Sequential Redesign of a Nanobody against Cyanobacterial Hfq

The target is the RNA-binding protein Hfq from an unclassified cyanobacterium; the sequence shown may be one domain of it.

Target sequence: MELSPGIPSVRQLQAIIREQRLIELKLVVGEVLKGQLVWQDNLFLNLRSEGQSYMVSRLAIAYIQLL

Starting nanobody, the first baseline: QVQLQESGGGLVQAGGSLRLSCAASGSLSRFNGLGWYRQAPGKQRELVAVIAEGRLNYADSVKGRFTISRDNAKNTVYLQMDSLRPEDTAVYYCNALSNEDGIEEYWGQGTQVTVSS

Predicted complex (target, then binder):
Amino acid sequence: MELSPGIPSVRQLQAIIREQRLIELKLVVGEVLKGQLVWQDNLFLNLRSEGQSYMVSRLAIAYIQLL
Amino acid sequence: QVQLQESGGGLVQAGGSLRLSCAASGSLSRFNGLGWYRQAPGKQRELVAVIAEGRLNYADSVKGRFTISRDNAKNTVYLQMDSLRPEDTAVYYCNALSNEDGIEEYWGQGTQVTVSS
Repeated sequence: MELSPGIPSVRQLQAIIREQRLIELKLVVGEVLKGQLVWQDNLFLNLRSEGQSYMVSRLAIAYIQLL
Repeated sequence: QVQLQESGGGLVQAGGSLRLSCAASGSLSRFNGLGWYRQAPGKQRELVAVIAEGRLNYADSVKGRFTISRDNAKNTVYLQMDSLRPEDTAVYYCNALSNEDGIEEYWGQGTQVTVSS
């Protein structure tokens, strides 16, 4: 959808997606997911984790750590 | 559309080596991610190795023993597996991903690797 490449987080996430880097994604509800990002849009990140695909809301994310 | 076909699996003694190949029916140049995943019985599919934008990423469990590579002229991705262990027993799947303009992803049908002790 409408992602602005002028936003630093969008650019960094797109590089993570392009490079298929392993990340750890901490949700505000406390759950931790580890995996690779497949795509992003203005509302969601798509995370592949342990054989499952998650559409994770950007608003549900506390932080993202590169591994 | 691209079709992926794995080959090179089989039965091997612990400590042995295998080389897996993944032949693509078309050019691999549009894919920013080329990789190998595996799934052991009763387990979820996991990343083994991936080439993306010149970066090589390996699962910790295979680092130093497995090597991913590609040959663009042959539209083929390889996984050299050395110092094999029984825990490497799984079906190995080839994966090609393009995620810059829309999502395009292909999986092979898998090749069985069995490592006996």

All structures and outcomes below are computed, not measured: they are what a structure prediction model expects, and real binding may differ. Residues are numbered sequentially along each chain.

1. The first design carries N57E, L97V and E105W. In the baseline, N57 in CDR2 hydrogen-bonds to the backbone of the target's E19, L97 in CDR3 packs against Q20 and V38, and E105, also in CDR3, forms a salt bridge with R48. Quick pass on N57E, L97V and E105W: together they seem to hurt predicted binding badly, so the baseline stands. The model finds no reliable placement for this binder, so its new contacts cannot be read. One plausible factor is charge: E57 would put an acid near E19, while W105 cannot pair with R48.

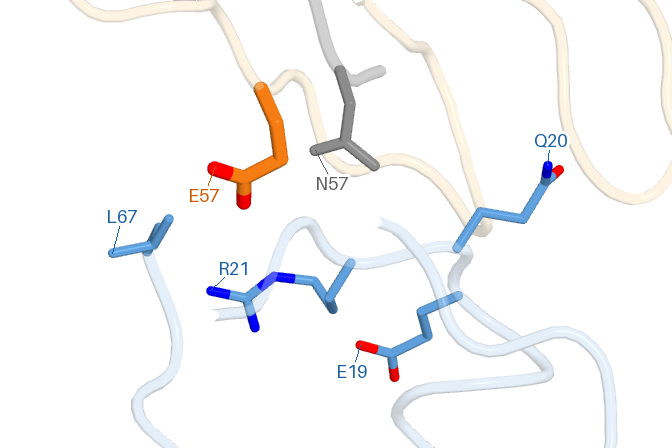
Close-up of N57E, with the old side chain in gray, the new one in orange and target residues E19, Q20, R21 and L67 in blue. The close-ups each come from a single predicted structure, whose polar contacts are dashed; some don't hold up in repeat predictions, and the text doesn't count them.

2. The next design combines V50L in CDR2 with E105Y. V50 packs on the target's Q20, and E105 again pairs with R48. In our computational screen, this pair of changes is predicted to weaken binding by a large margin, and the baseline is kept. The pose is again too uncertain to yield contacts. Tyrosine has no negative charge to offer R48, which may contribute, but the effect of V50L cannot be separated from it.

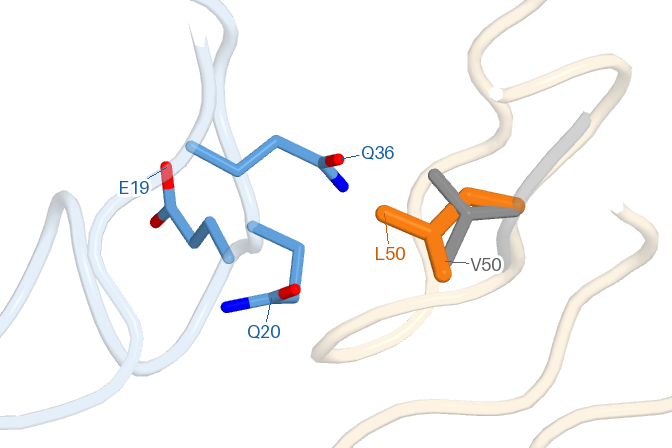
Close-up of V50L, laid onto the earlier design's pose, with target residues E19, Q20 and Q36.

3. This design carries E53S in CDR2 and I103V in CDR3. E53 packs on the target's R18 and E19, and I103 packs on W39. Introducing E53S and I103V into the binder is predicted to increase its affinity for the target, and both changes enter the baseline. S53 now hydrogen-bonds to the backbone of R18 and V103 touches V38 as well as W39, although the binder's E100 gives up its salt bridge with R18. Removing an acid from beside E19 probably eases a repulsion, but the two changes are not tested apart.

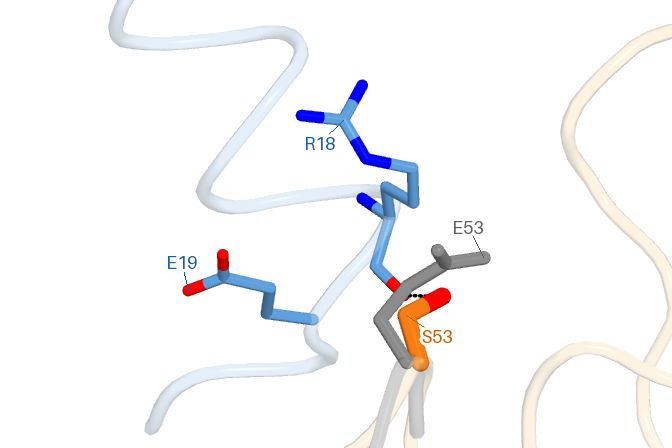
Close-up of E53S, with target residues R18 and E19.

4. Three changes follow: G33S in CDR1, and L97F and N99L in CDR3. G33 makes only marginal contact with the target's Q20, L97 packs on Q20, and N99 hydrogen-bonds to the backbone of V38. Carrying all three, the binder is predicted to bind better than the baseline, and it becomes the new one. S33 packs on Q20 and hydrogen-bonds to Q36, F97 spreads over Q20, V38 and R48, and L99 packs on I17. Some framework contacts disappear, including the hydrogen bond from Y37 to Q36. The larger phenylalanine surface is a likely contributor, though the three effects remain entangled.

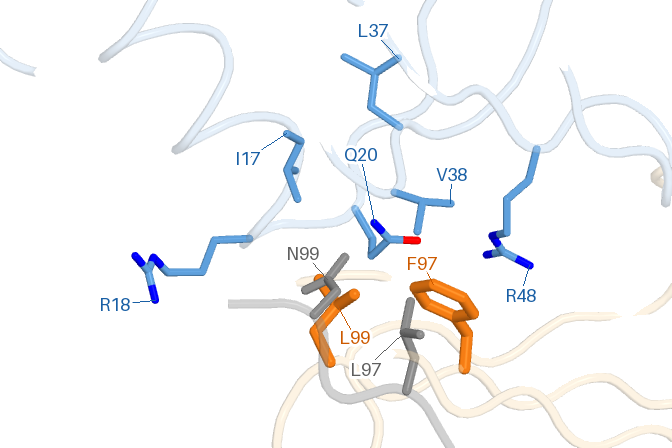
Close-up of N99L and L97F, with target residues I17, R18, Q20, L37, V38 and R48.

5. Here S33F is joined by E105S. S33 packs on the target's Q20 and hydrogen-bonds to Q36, while E105 holds its salt bridge with R48. The pair likely makes the binder, relative to the baseline, a much looser one by the model's estimate, and neither change is kept. No dependable pose emerges. A bulky, nonpolar ring replaces a small polar group at 33, and serine cannot supply the charge lost at 105; either could matter.

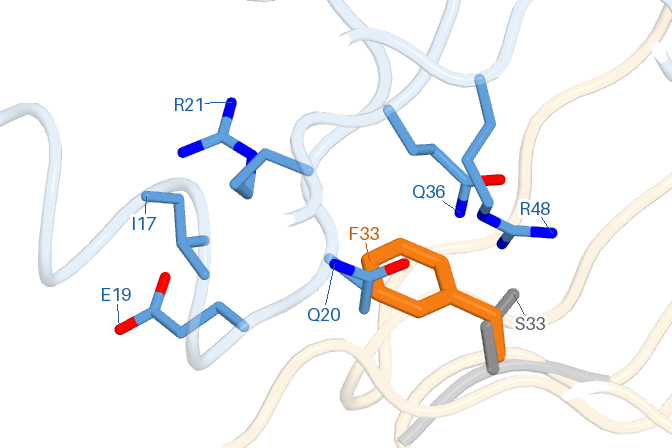
Close-up of S33F, laid onto the earlier design's pose, with target residues I17, E19, Q20, R21, Q36 and R48.

6. This design makes L99N and V103I, returning both CDR3 positions to their starting residues. L99 packs on the target's I17 and V103 on V38. Quick pass on L99N and V103I: they seem to help predicted binding, and both are carried forward. N99 now hydrogen-bonds to the backbone of I17, and I103 still packs on V38. Asparagine's polar side chain probably suits exposed backbone better than leucine does, but the share owed to isoleucine is unknown.

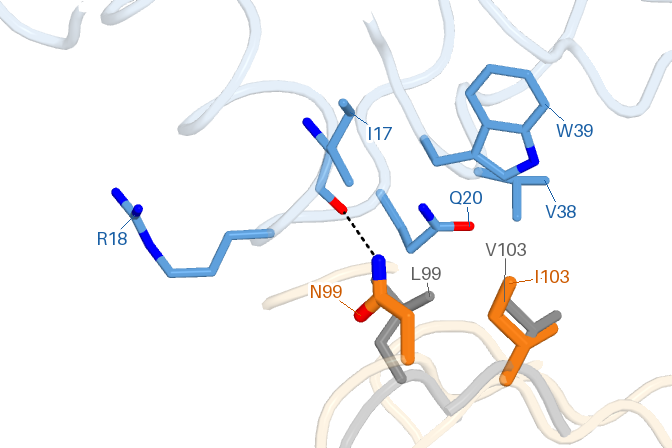
Close-up of L99N and V103I, with target residues I17, R18, Q20, V38 and W39.

7. Next come S33N, S53Y and E105D. S33 packs on the target's Q20 and hydrogen-bonds to Q36 and R48; S53 packs on E19 and hydrogen-bonds to its backbone; E105 pairs with R48. In our computational screen, the trio is predicted to weaken binding greatly, leaving the baseline unchanged. D105 keeps the salt bridge and Y53 reaches Q20 as well as E19, but N33 no longer contacts R48, and N32 loses its hydrogen bond to the backbone of R18. The larger side chains at 33 and 53 may disturb the fit, yet the contacts alone do not explain so large a drop.

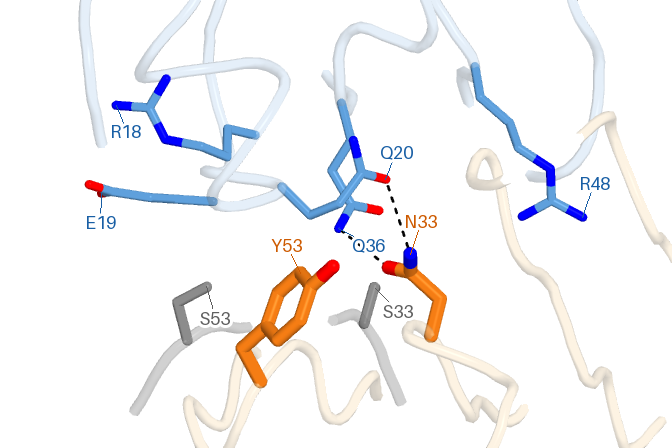
Close-up of S33N and S53Y, with target residues R18, E19, Q20, Q36 and R48.

8. This design brings S33Y, A52S and S53Y together. S33 and S53 have the contacts just described, and A52 in CDR2 packs on the target's Q20. Introducing these changes into the binder is predicted to decrease its affinity for the target sharply, so the baseline holds. The model gives no trustworthy interface to inspect. Two bulky tyrosines in place of small serines may crowd the surface, though A52S is not tested alone.

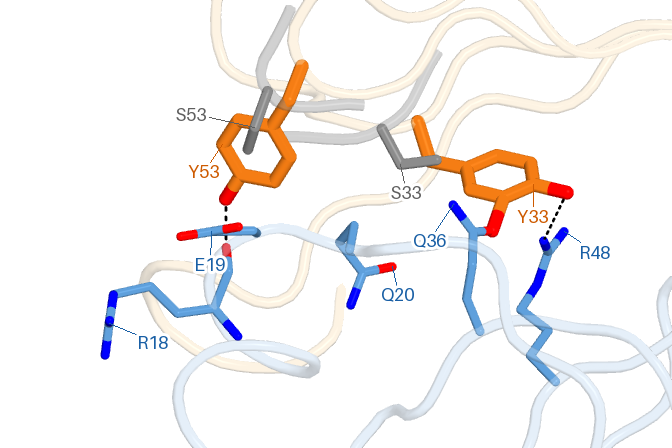
Close-up of S33Y and S53Y, with target residues R18, E19, Q20, Q36 and R48.

9. The changes are N57D, N99R and E105S. N57 now packs on the target's L22, N99 hydrogen-bonds to the backbone of I17, and E105 pairs with R48. Carrying them, the binder is predicted to bind far worse than the baseline, which remains in place. Contacts cannot be assigned with confidence. Charge is a reasonable suspect: R99 would sit in the neighborhood of R18, and S105 leaves R48 without its acidic partner.

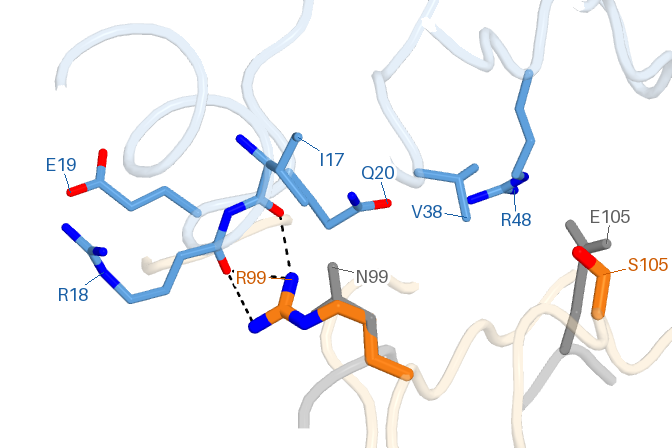
Close-up of N99R and E105S, with target residues I17, R18, E19, Q20, V38 and R48.

10. S53D is paired with F97L. S53 packs on the target's E19 and hydrogen-bonds to its backbone, and F97 covers Q20, V38 and R48. Together, the changes likely make the binder, relative to the baseline, a much looser one in the model's view; both are dropped. D53 forms a salt bridge with R18 but lies close to the like-charged E19, L97 no longer reaches R48, and S33 loses its contacts with Q20, Q36 and R48. Repulsion from E19 may offset what D53 gains from R18.

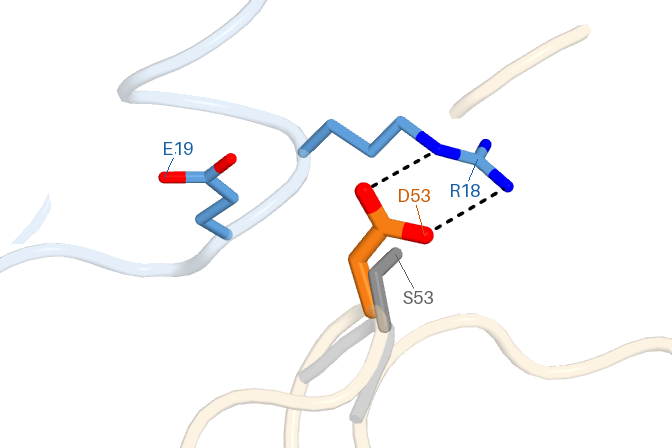
Close-up of S53D, with the old binder laid onto the new pose and target residues R18 and E19.

11. A52L and N99Y are made together. A52 packs on the target's Q20, and N99 hydrogen-bonds to the backbone of I17. Quick pass on A52L and N99Y: they seem to hurt predicted binding severely, and the baseline is retained. The modelled pose is too unsure to show what either residue touches. Both new side chains are much larger than the old ones, so crowding is a fair guess.

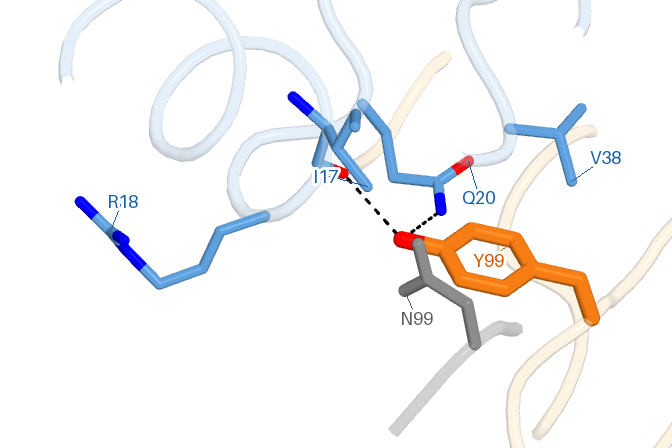
Close-up of N99Y, with target residues I17, R18, Q20 and V38.

12. This design has N57Y and F97I. N57 packs on the target's L22, while F97 packs on Q20, V38 and R48. In our computational screen, the two changes are predicted to weaken binding by a wide margin, and the baseline survives. Y57 gains contact with K34 and L67 while keeping L22, but I97 retains only Q20, and S33 loses its contacts with Q20 and R48. The smaller, non-aromatic isoleucine probably covers less of the surface than phenylalanine, and the added contacts at 57 do not compensate.

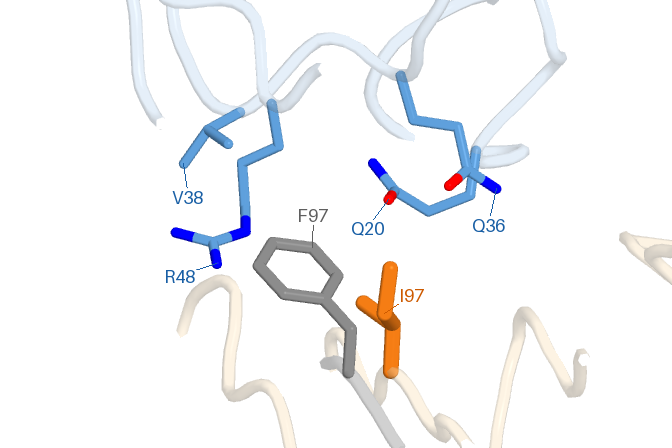
Close-up of F97I, with target residues Q20, Q36, V38 and R48.

13. S33R and S53G are introduced. S33 packs on the target's Q20 and hydrogen-bonds to Q36 and R48, and S53 packs on E19 and hydrogen-bonds to its backbone. Introducing both into the binder is predicted to decrease its affinity for the target heavily, so neither is adopted. R33 touches Q20 and Q36 but sits close to R48, while G53 hardly meets E19. Two positive charges side by side likely repel, and glycine has no side chain with which to replace serine's hydrogen bond.

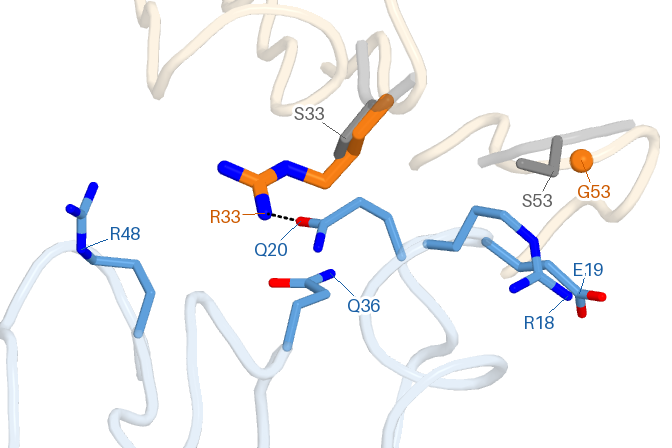
Close-up of S33R and S53G, with target residues R18, E19, Q20, Q36 and R48.

14. The design combines S53R, N95D and N99F. S53 contacts the target's E19, N95 in CDR3 hydrogen-bonds to R48, and N99 hydrogen-bonds to the backbone of I17. Carrying these changes, the binder is predicted to bind far worse than the baseline, which stays as it is. With no settled pose, the cause is open. Phenylalanine cannot make the polar contact of N99, which may be part of it.

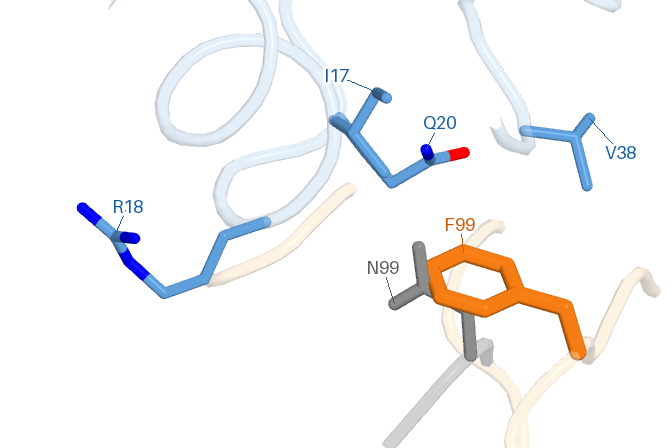
Close-up of N99F, with target residues I17, R18, Q20 and V38.

15. R55E in CDR2 accompanies F97Y. R55 forms a salt bridge with the target's E19 and packs on R21 despite the like charge, and F97 packs on Q20, V38 and R48. The two likely make the binder, relative to the baseline, a far looser one by prediction, and they are not carried on. E55 scarcely meets R21 and has no salt bridge with E19, while Y97 no longer touches V38. Reversing the charge opposite E19 is the most evident liability, although F97Y may add to it.

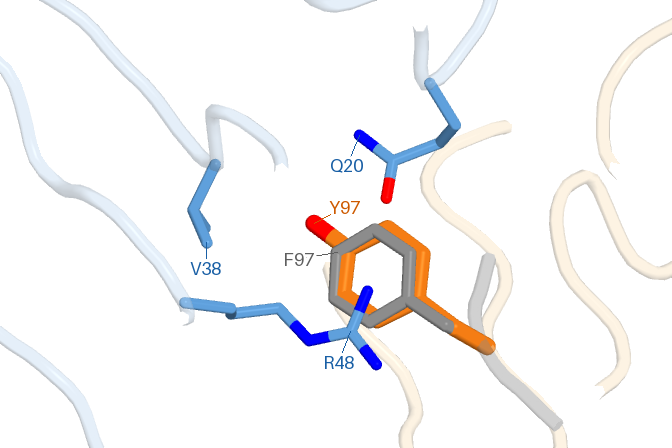
Close-up of F97Y, with target residues Q20, V38 and R48.

16. Three changes are made: S53R, I103A and E105D. S53 contacts the target's E19, I103 packs on V38, and E105 pairs with R48. Quick pass on S53R, I103A and E105D: they seem to hurt predicted binding strongly, and the baseline persists. R53 hydrogen-bonds to the backbone of R18 and still packs on E19, but A103 has no lasting contact, D105 only grazes R48, and R55 loses its salt bridge with E19. Alanine is probably too small to replace isoleucine's nonpolar contact.

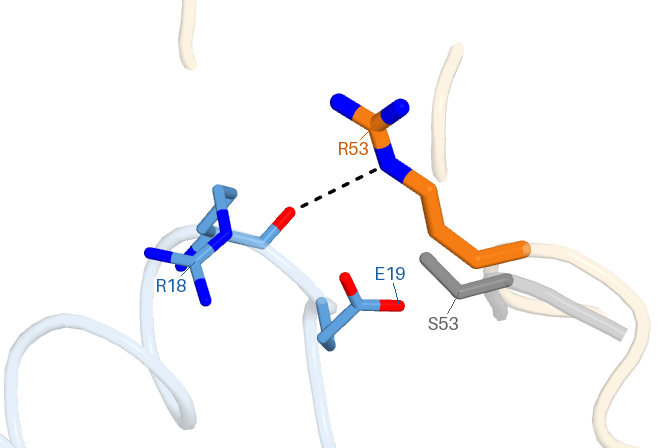
Close-up of S53R, with target residues R18 and E19.

17. F97Y returns, now with E105D. F97 packs on the target's Q20, V38 and R48, and E105 forms its salt bridge with R48. In our computational screen, this pair is predicted to weaken binding, plainly but less drastically than the preceding design, so the baseline is unchanged. Y97 keeps Q20 and R48 but not V38, and D105 barely reaches R48. Aspartate's shorter side chain may make the charge pair harder to hold.

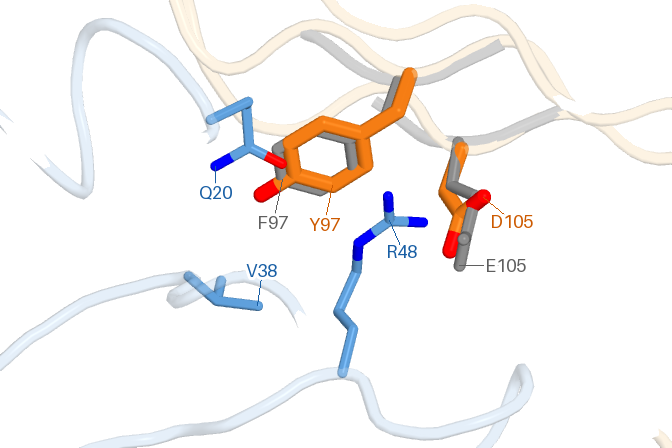
Close-up of F97Y and E105D, with target residues Q20, V38 and R48.

The best design overall is the one from paragraph 6, predicted to bind far better than the starting nanobody. It differs from the start by G33S, E53S and L97F, and its modelled interface is only moderately certain.

Final sequence: QVQLQESGGGLVQAGGSLRLSCAASGSLSRFNSLGWYRQAPGKQRELVAVIASGRLNYADSVKGRFTISRDNAKNTVYLQMDSLRPEDTAVYYCNAFSNEDGIEEYWGQGTQVTVSS

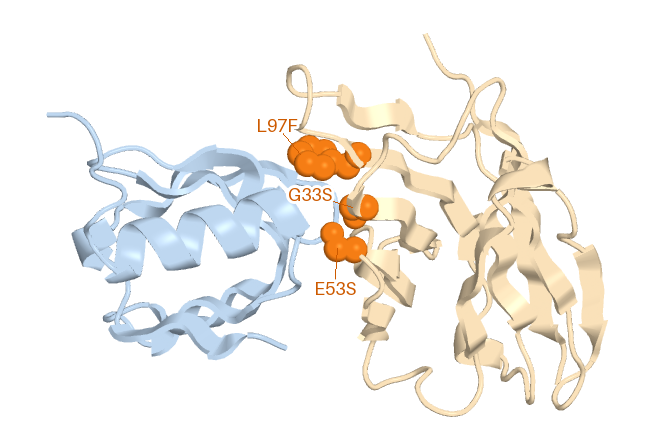
The whole final complex, with the target in pale blue, the binder in pale orange and the side chains that differ from the start as orange spheres.

For this target, the predictions favor a binder that matches charge at the edges of the site and places one broad aromatic side chain between them. Position 105 appears to need glutamate facing R48: tryptophan, tyrosine, serine and aspartate all appear only in weaker designs, though never alone. Arginine at 55 suits E19, and its one reversal to glutamate fares badly alongside F97Y. At 97, phenylalanine covers Q20, V38 and R48; valine, leucine, isoleucine and tyrosine all accompany losses from the designs they alter.

Positions 33 and 53 favor serine, small and polar. Larger or charged replacements at either, and glycine at 53, occur in weaker designs, again always in company. Asparagine at 99 suits the backbone of I17; leucine there belongs to one improved design but is then replaced to advantage, while arginine, tyrosine and phenylalanine coincide with large losses. Position 103 accepts valine or isoleucine, whereas alanine seems too small. What to avoid, then, is an added acid beside E19, an added base beside R48, and bulk where a small side chain already fits. Because nearly every lesson comes from combined changes, each is best treated as a hypothesis to test one substitution at a time.